# Designing a minibinder against an archaeal UbiE

The target was the archaeal ubiquinone/menaquinone biosynthesis C-methyltransferase UbiE.

Target sequence: MSLYNWPEYYDIAFSRDLTSDLNFFISCFKKYGPVKKVLEPACGTGVWLIELAKRGYYVVGYDINHHMVKYAKRRIIEEGLEAEVLLGDMRYMKFKEKFDAAIIPINSLGYCLSDDDILNHFQSMAFSLNGIYIVEISCACEDIRKEKKPDEFWISKRGNIIVECLWRPYSYDFNKRLKYIEFKMKVKEGEKCLLYFEEEHKLRLWIYEEFKDLVERGGFQIAEIYDQNYNPVSKEEKITGELGSLYYILTKKGY

Starting binder sequence: MRRRRRRKRPPTPEELEEAEEDFIERVEDIIEYASKSKDVDREELARMFQDAYENFLEDVFGV

The predicted pose of the binder on its target:
């Protein structure tokens, strides 16, 4: 996917204030702590690693994309931070060392498409973690035949660079639990087009009970669920996409 | 290897240096991965090195 081959433009396109989410993650770390060493699968440009490192955590991230790893390593050096960024595939990566907590925000886990890949991911994480795993995903609507998300178009700017993006969910394969996204990016400097591409992203279409089953078979349990305002969501409530994106606080089973 | 034929001019010295530097970094990343990973799948590791090599050839000889 070309988007992830352009980490500088990715950072411009997806830049946002992380403060509220960061404070929420840290509050979870304190509740289930102590936490010193934090792991982030599919870390991308490392924005979470950087913010956690500034606050005194020992942070390790990994990403399958060489461009992301290179960019994140460079940023860590430039900011004078102590963090590690590694090449790794979240479906299989198991660490020799153990971590006190992990996070995977913004539905990055959705790039694990098959049940087997998701199960392998959770089993690998359960091996590598002593503590909690915070997972952010959005489930499908209660009636999956009505699953429809609006097209998103946005423009981001940094200095004289302008990045224009389209994110369009256009097709679903309910049998395979997949959604298909048309993504377009245009990068401009003044009137000069620096980059243009169109591509398809495939993402997992999450059904809560299936997600829960994979979590449990993977060696975790769902301890708590929070909404985007960081309010608790009852585990007895029907968990569907109408609730929006949710944070799942996972704890290990039987340790 | 991809079935590509050369469609571009030869790389400039700068472009070649960038391609070499990128290749070295990818190899170093793979070695670091292997050093940190609990279980290294030999087939996966071989594919990672092959991908790095193929990317280098693509950078040098074009699309």
């Amino acid at each position: 996917m070309s988007l992830y081959n352009w980490p500088e433009y990715y950072d411009i396109a997806f830049s946002r204030d992380l403060t509220s989410d960061l404070n929420f993650f840290i509050s979870c770390f304190k509740k289930y702590g102590p936490v010193k060493k934090v792991l982030e699968p599919a870390c991308g440009t490392g924005v979470w690693l950087i913010e956690l490192a500034k606050r005194g955590y020992y942070v390790v991230g990994y990403d399958i994309n060489h461009h992301m790893v290179k960019y994140a390593k460079r940023r860590i050096i430039e900011e004078g931070l102590e963090a590690e960024v590694l090449l790794g595939d979240m479906r299989y990566m198991k660490f020799k060392e153990k971590f006190d907590a992990a996070i995977i925000p913004i539905n990055s886990l959705g790039y694990c498409l098959s049940d087997d890949d998701i199960l392998n991911h959770f089993q690998s994480m359960a091996f590598s973690l002593n503590g909690i795993y915070i997972v952010e995903i959005s489930c499908a609507c209660e009636d999956i035949r009505k699953e429809k998300k609006p097209d998103e178009f946005w423009i981001s700017k940094r200095g004289n660079i302008i990045v224009e993006c389209l994110w369009r969910p256009y097709s679903y394969d309910f049998n395979k639990r997949l959604k298909y996204i048309e993504f377009k990016m245009k990068v401009k400097e003044g009137e000069k087009c620096l980059l243009y591409f169109e591509e398809e992203h495939k993402l997992r279409l999450w059904i809560y009970e299936e997600f829960k089953d994979l979590v449990e078979r993977g060696g975790f349990q769902i301890a708590e669920i929070y909404d985007q305002n960081y309010n608790p969501v009852s585990k007895e409530e029907k968990i569907t996409g109408e609730l929006g994106s949710l944070y799942y606080i996972l704890t290990k089973k039987g340790y | 290897m991809r079935r590509r034929r050369r469609r571009k001019r030869p790389p400039t010295p700068e472009e070649l240096e960038e391609a070499e530097e990128d290749f070295i970094e990818r190899v170093e990343d793979i070695i670091e991965y292997a050093s940190k990973s609990k279980d290294v799948d030999r087939e996966e590791l071989a594919r990672m090195f092959q991908d790095a090599y193929e990317n280098f050839l693509e950078d040098v000889f074009g699309v």

All structures and binding outcomes here were computed, and none was measured in an experiment.

## Round 1: D29->E and S37->K

Changing the binder's D29->E and S37->K sharply reduced predicted binding. D29, in the first helix, had formed a salt bridge with target K73 and rested against L87, while S37, in the following loop, had touched target M93. The variant could not be docked reliably. A lysine may have been unwelcome near the target's K94 and K96, but either change could have been responsible. The starting design remained the baseline.

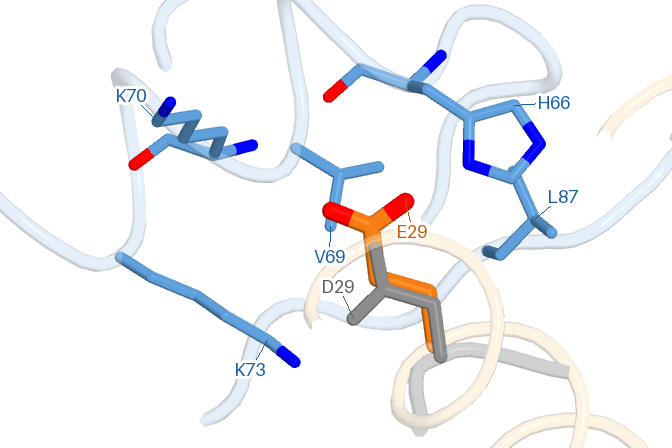
D29->E, with the variant overlaid on the earlier pose near target K70, K73 and L87, showing the old side chain in gray, the new in orange and target residues in blue. The close-ups each come from a single predicted structure, whose polar contacts are dashed; the text counts only contacts that most of the models share.

## Round 2: D39->I and M48->L

With D39->I and M48->L, predicted binding was greatly reduced. The binder's loop residue D39 had only grazed target K94, and M48, in the second helix, had leaned on target L87. No dependable pose emerged. Removing an acid near a lysine or shortening a flexible hydrophobic side chain might each have mattered, and neither change was kept.

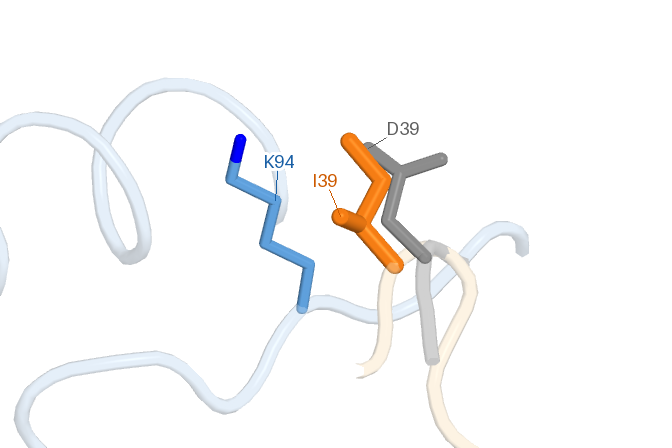
D39->I beside target K94.

## Round 3: K38->A

The single change K38->A improved predicted binding and gave a new baseline. This loop position kept its backbone hydrogen bond with target K94 and its packing against K94 and F127, and now also fitted against K96. Elsewhere, binder K36 met target F95, while binder R26 lost a hydrogen bond to target H67. A backbone bond needs no long side chain, so alanine plausibly preserved the useful interaction while removing a positive charge from among the target's lysines.

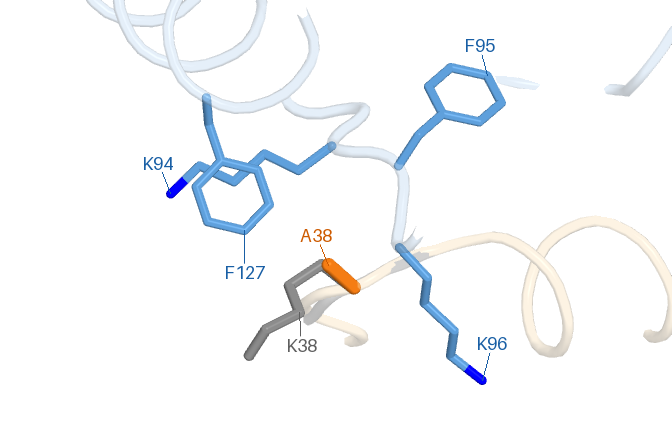
K38->A with target K94, F95, K96 and F127.

## Round 4: K36->R

Predicted binding improved with K36->R, which was carried forward. At the end of the binder's first helix, lysine had paired with target E84, lain against L86 and F95, and made a backbone hydrogen bond with K96. Arginine retained all but the F95 contact and added a salt bridge to target E97. Its broad guanidinium group probably suited the span between these acids, although binder E32 now sat near the like-charged target E84.

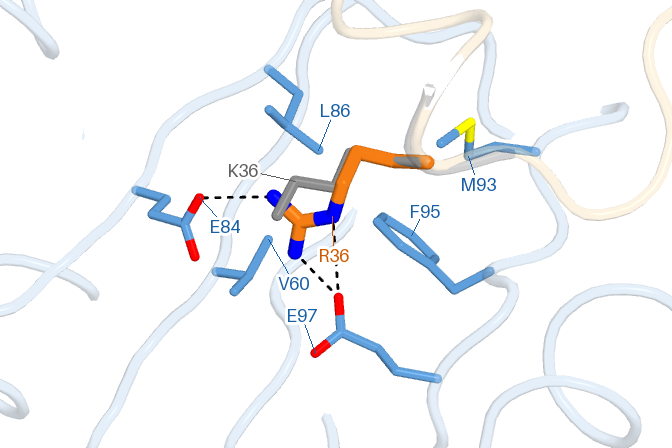
K36->R with target E84, L86, F95 and E97.

## Round 5: A38->I and E44->Q

Together, A38->I and E44->Q left predicted binding essentially unchanged, so the baseline stood. Isoleucine kept the backbone bond to target K94 and the packing with K94 and F127, but lost K96. In the second helix, glutamine removed a negative charge near target D89, yet only brushed D89 and Y92. Binder Y33 gained contact with target L87, and binder S37 lost its packing with target M93. Gains and losses may have cancelled.

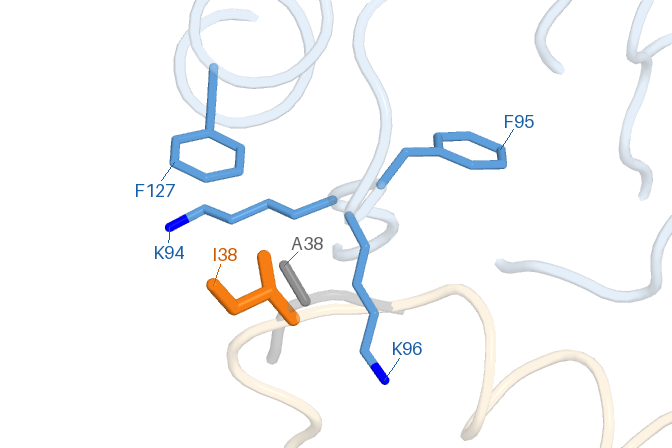
A38->I with target K94, K96 and F127.

## Round 6: R36->K and S37->G

The pair R36->K and S37->G reduced predicted binding and was discarded. Lysine still paired with target E84 but no longer with E97. Glycine gave up serine's contact with target M93 and merely skimmed K94 and K96. Having no side chain, it may also have loosened the binder's loop. This round could not apportion the loss between the changes.

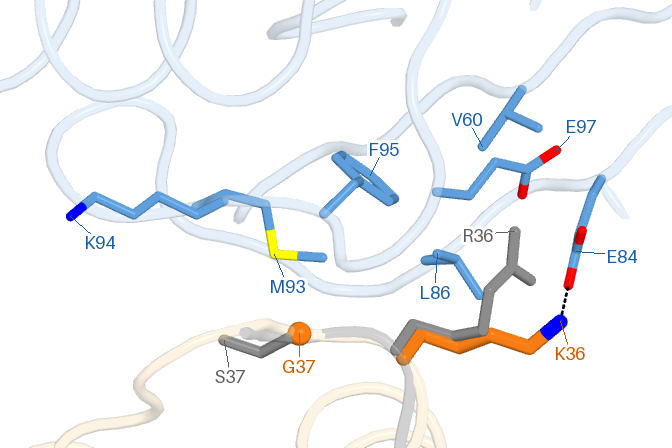
R36->K and S37->G with target E84, M93, K94 and E97.

## Round 7: R36->L and E44->V

Predicted binding was heavily reduced by R36->L with E44->V, and the baseline was retained. The variant had no trustworthy pose. Leucine could not replace arginine's salt bridges to target E84 and E97, a likely cost. Valine removed the acid near target D89, but its branching close to the backbone is poorly suited to a helix, so it may have contributed too.

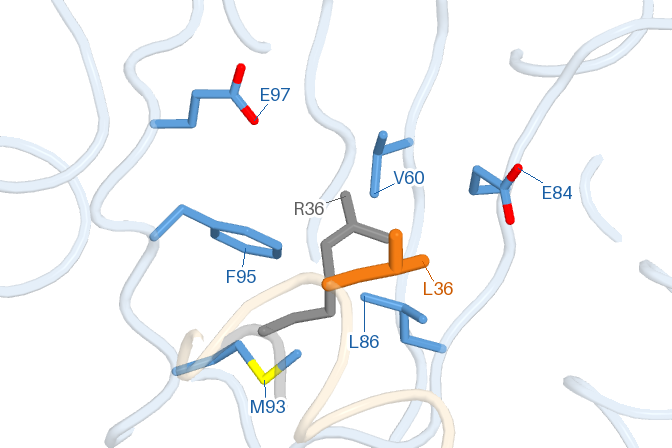
R36->L with target E84, L86 and E97.

## Round 8: R26->P

On its own, R26->P reduced predicted binding and was not adopted. Arginine had rested against target H66, whereas proline made no lasting contact with the target. Proline also lacks the backbone NH that a helix uses for hydrogen bonding, so it may have disturbed the binder's first helix as well.

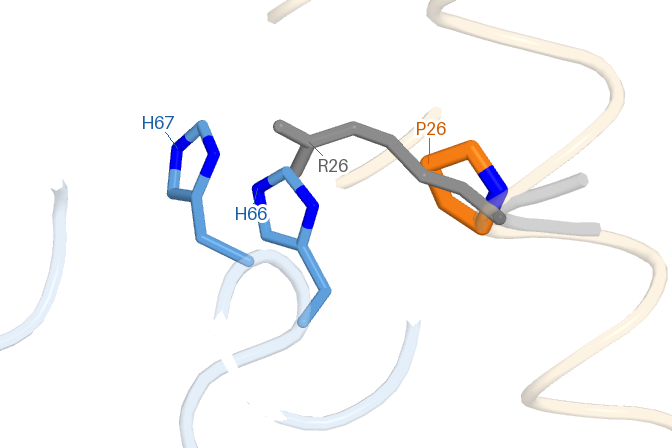
R26->P near target H66 and H67.

## Round 9: R26->H and D29->M

Combining R26->H with D29->M improved predicted binding, and both entered the baseline. Histidine stayed against target H66 and added a hydrogen bond to it. In the baseline, D29 had hydrogen-bonded to target H66, paired with K73 and touched L87. Methionine traded those polar bonds for packing across H66, V69, K70 and L87. A flexible nonpolar chain seemed well matched to this patch, which included the hydrocarbon stem of K70, but neither change was tested alone.

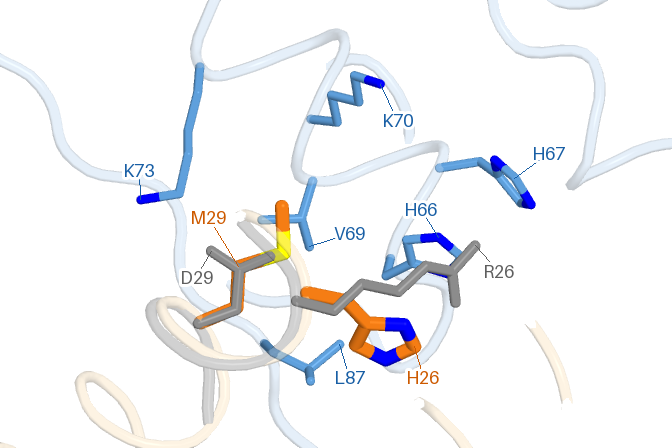
D29->M and R26->H with target H66, V69, K70 and L87.

## Round 10: S37->I

After S37->I, predicted binding was effectively unchanged, and serine was kept. It had made only glancing contact with target M93, K94 and K96, while isoleucine nestled against M93, K94 and F95. However, binder A38 lost its packing with target K94, and binder D39 lost a salt bridge to the same lysine. Better hydrophobic contact was apparently offset by losses further along the loop.

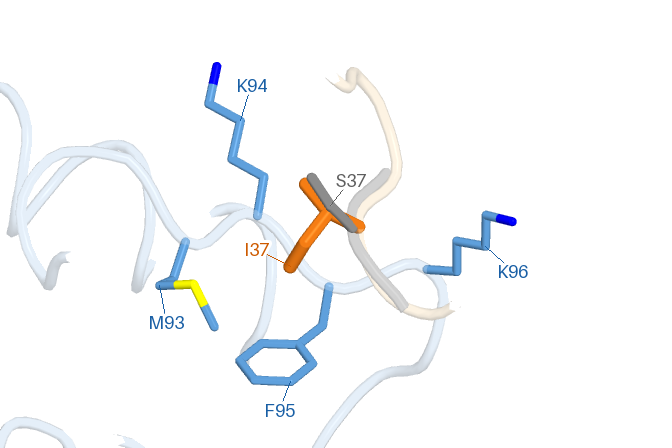
S37->I with target M93, K94, F95 and K96.

## Round 11: R36->K and S37->I

Making R36->K alongside S37->I also left predicted binding about unchanged, and the baseline stayed. Isoleucine gained and cost the same contacts as in round 10. Lysine lost the bridge to target E97, but binder E32 was no longer close to target E84, perhaps easing repulsion. Arginine's advantage therefore appeared to depend on its neighbours, and the glycine became the likelier source of the loss in round 6.

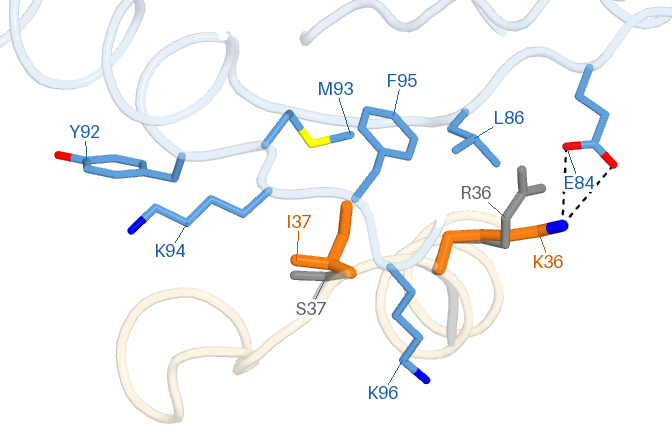
R36->K and S37->I with target E84, L86, M93 and F95.

## Round 12: E25->R and M29->R

The changes E25->R and M29->R left predicted binding much reduced and were dropped. Binder E25 had formed a salt bridge with target K70, and M29 had covered target H66, V69, K70 and L87. No credible pose remained. Placing arginines opposite the target's K70 and K73 probably introduced repulsion, besides sacrificing the salt bridge and a nonpolar side chain.

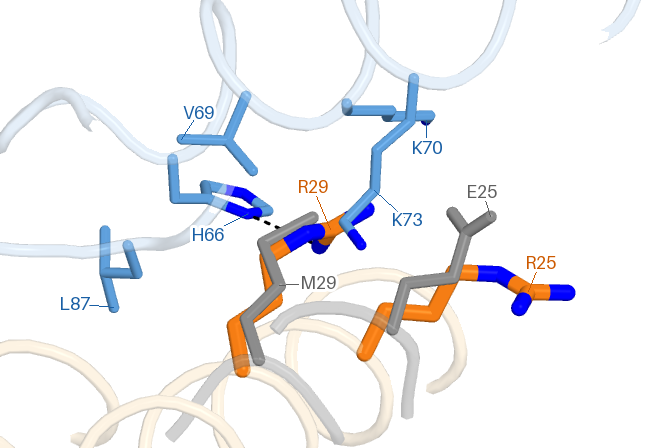
M29->R and E25->R with target V69, K70, K73 and L87.

## Round 13: S37->I and E44->Y

Predicted binding improved when S37->I was paired with E44->Y, and this became the baseline. Isoleucine again settled against target M93, K94 and F95, at the expense of the A38 packing and D39 salt bridge with target K94. Glutamate 44 had scarcely reached target Y92, but tyrosine lay against D89 and Y92 and hydrogen-bonded to the D89 backbone. Binder Y33 also gained a hydrogen bond to the backbone of target Y92.

Since S37->I alone had been neutral, the tyrosine probably supplied the gain, possibly with isoleucine's help. It offered a large ring tipped with a hydroxyl, which the glutamine and valine tried earlier lacked.

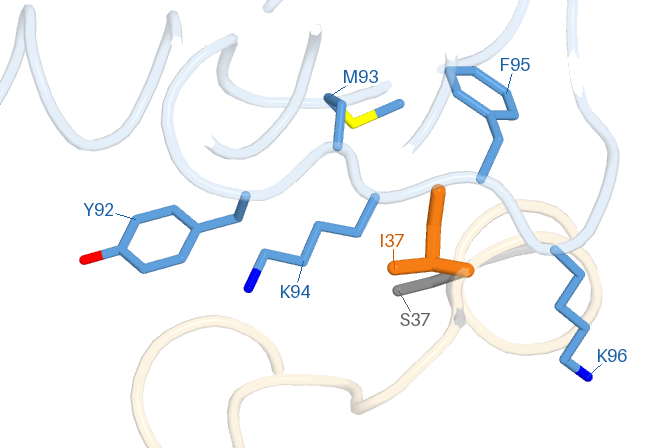
S37->I with target Y92, M93, K94 and F95.

## Round 14: P11->I and F61->Y

With P11->I and F61->Y, predicted binding was largely unchanged, and neither was retained. Position 11, in a binder loop, and position 61, in the second helix, had no persistent target contact before or after. Binder Y33 picked up contact with target G88, without evident benefit.

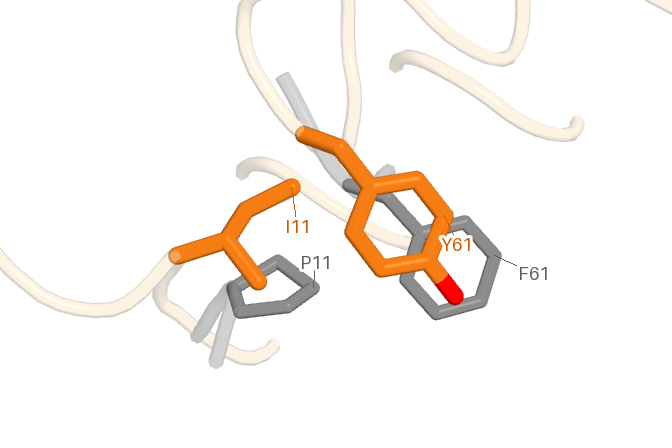
P11->I and F61->Y, with no target residue near enough to be drawn.

## Round 15: H26->Q and M29->I

Introducing H26->Q and M29->I strongly reduced predicted binding, so the baseline held. Glutamine still touched target H66 but lost the hydrogen bond. Isoleucine kept target V69 and L87 and reached K73, but left H66 and K70. Binder N55 gained a hydrogen bond to target H66, while binder D22 lost its own. The bonds from binder E25 to target K70 and from binder Y33 to the target Y92 backbone also disappeared. These scattered losses suggested that the helix had shifted, though either change could have caused this.

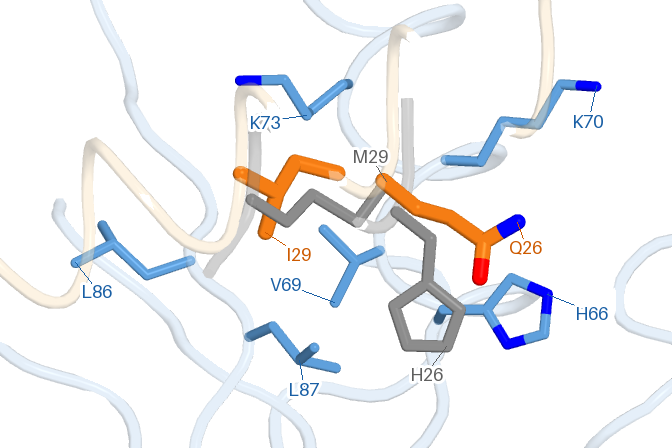
M29->I and H26->Q with target H66, V69, K70, K73 and L87.

## The resulting design

The best design was the baseline from round 13, carrying R26->H, D29->M, K36->R, S37->I, K38->A and E44->Y. Its predicted binding was greatly improved over the start, and its interface was modelled with confidence.

Final binder sequence: MRRRRRRKRPPTPEELEEAEEDFIEHVEMIIEYASRIADVDREYLARMFQDAYENFLEDVFGV

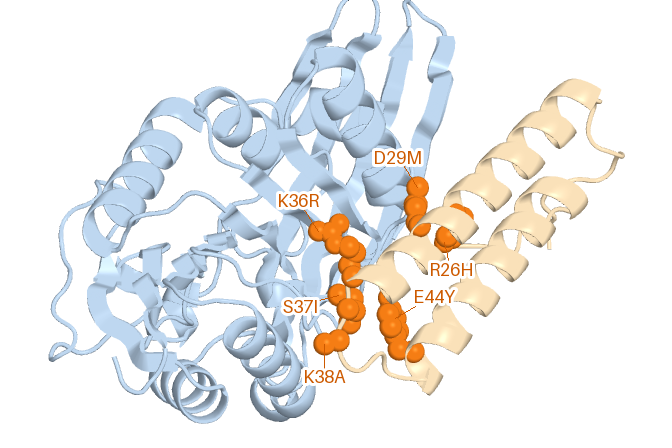
The final complex, with the target in pale blue, the binder in pale orange and the side chains changed from the start as orange spheres.

## What this target wanted from a binder

Along the target's helix, the predictions favored binder H26 bonding to H66, together with a flexible, nonpolar M29 over V69, K70 and L87. Acids at binder positions 22 and 25 paired with target K70, and the acid at 32 with K73.

At the target's strand and adjoining loop, they favored a positive residue at binder position 36, preferably arginine spanning E84 and E97. A small, uncharged A38 suited the backbone pairing with target K94, and isoleucine was accommodated at 37. Binder Y33 and Y44 bonded to the target backbone at Y92 and D89, while binder M48 covered target L87.

The predictions argued against proline at binder position 26 and lysine at 38. Less certainly, because the changes came in pairs, they disfavored added positive charge facing the target's lysines, loss of the charge at 36, glycine at 37, and replacing H26 and M29 with glutamine and isoleucine.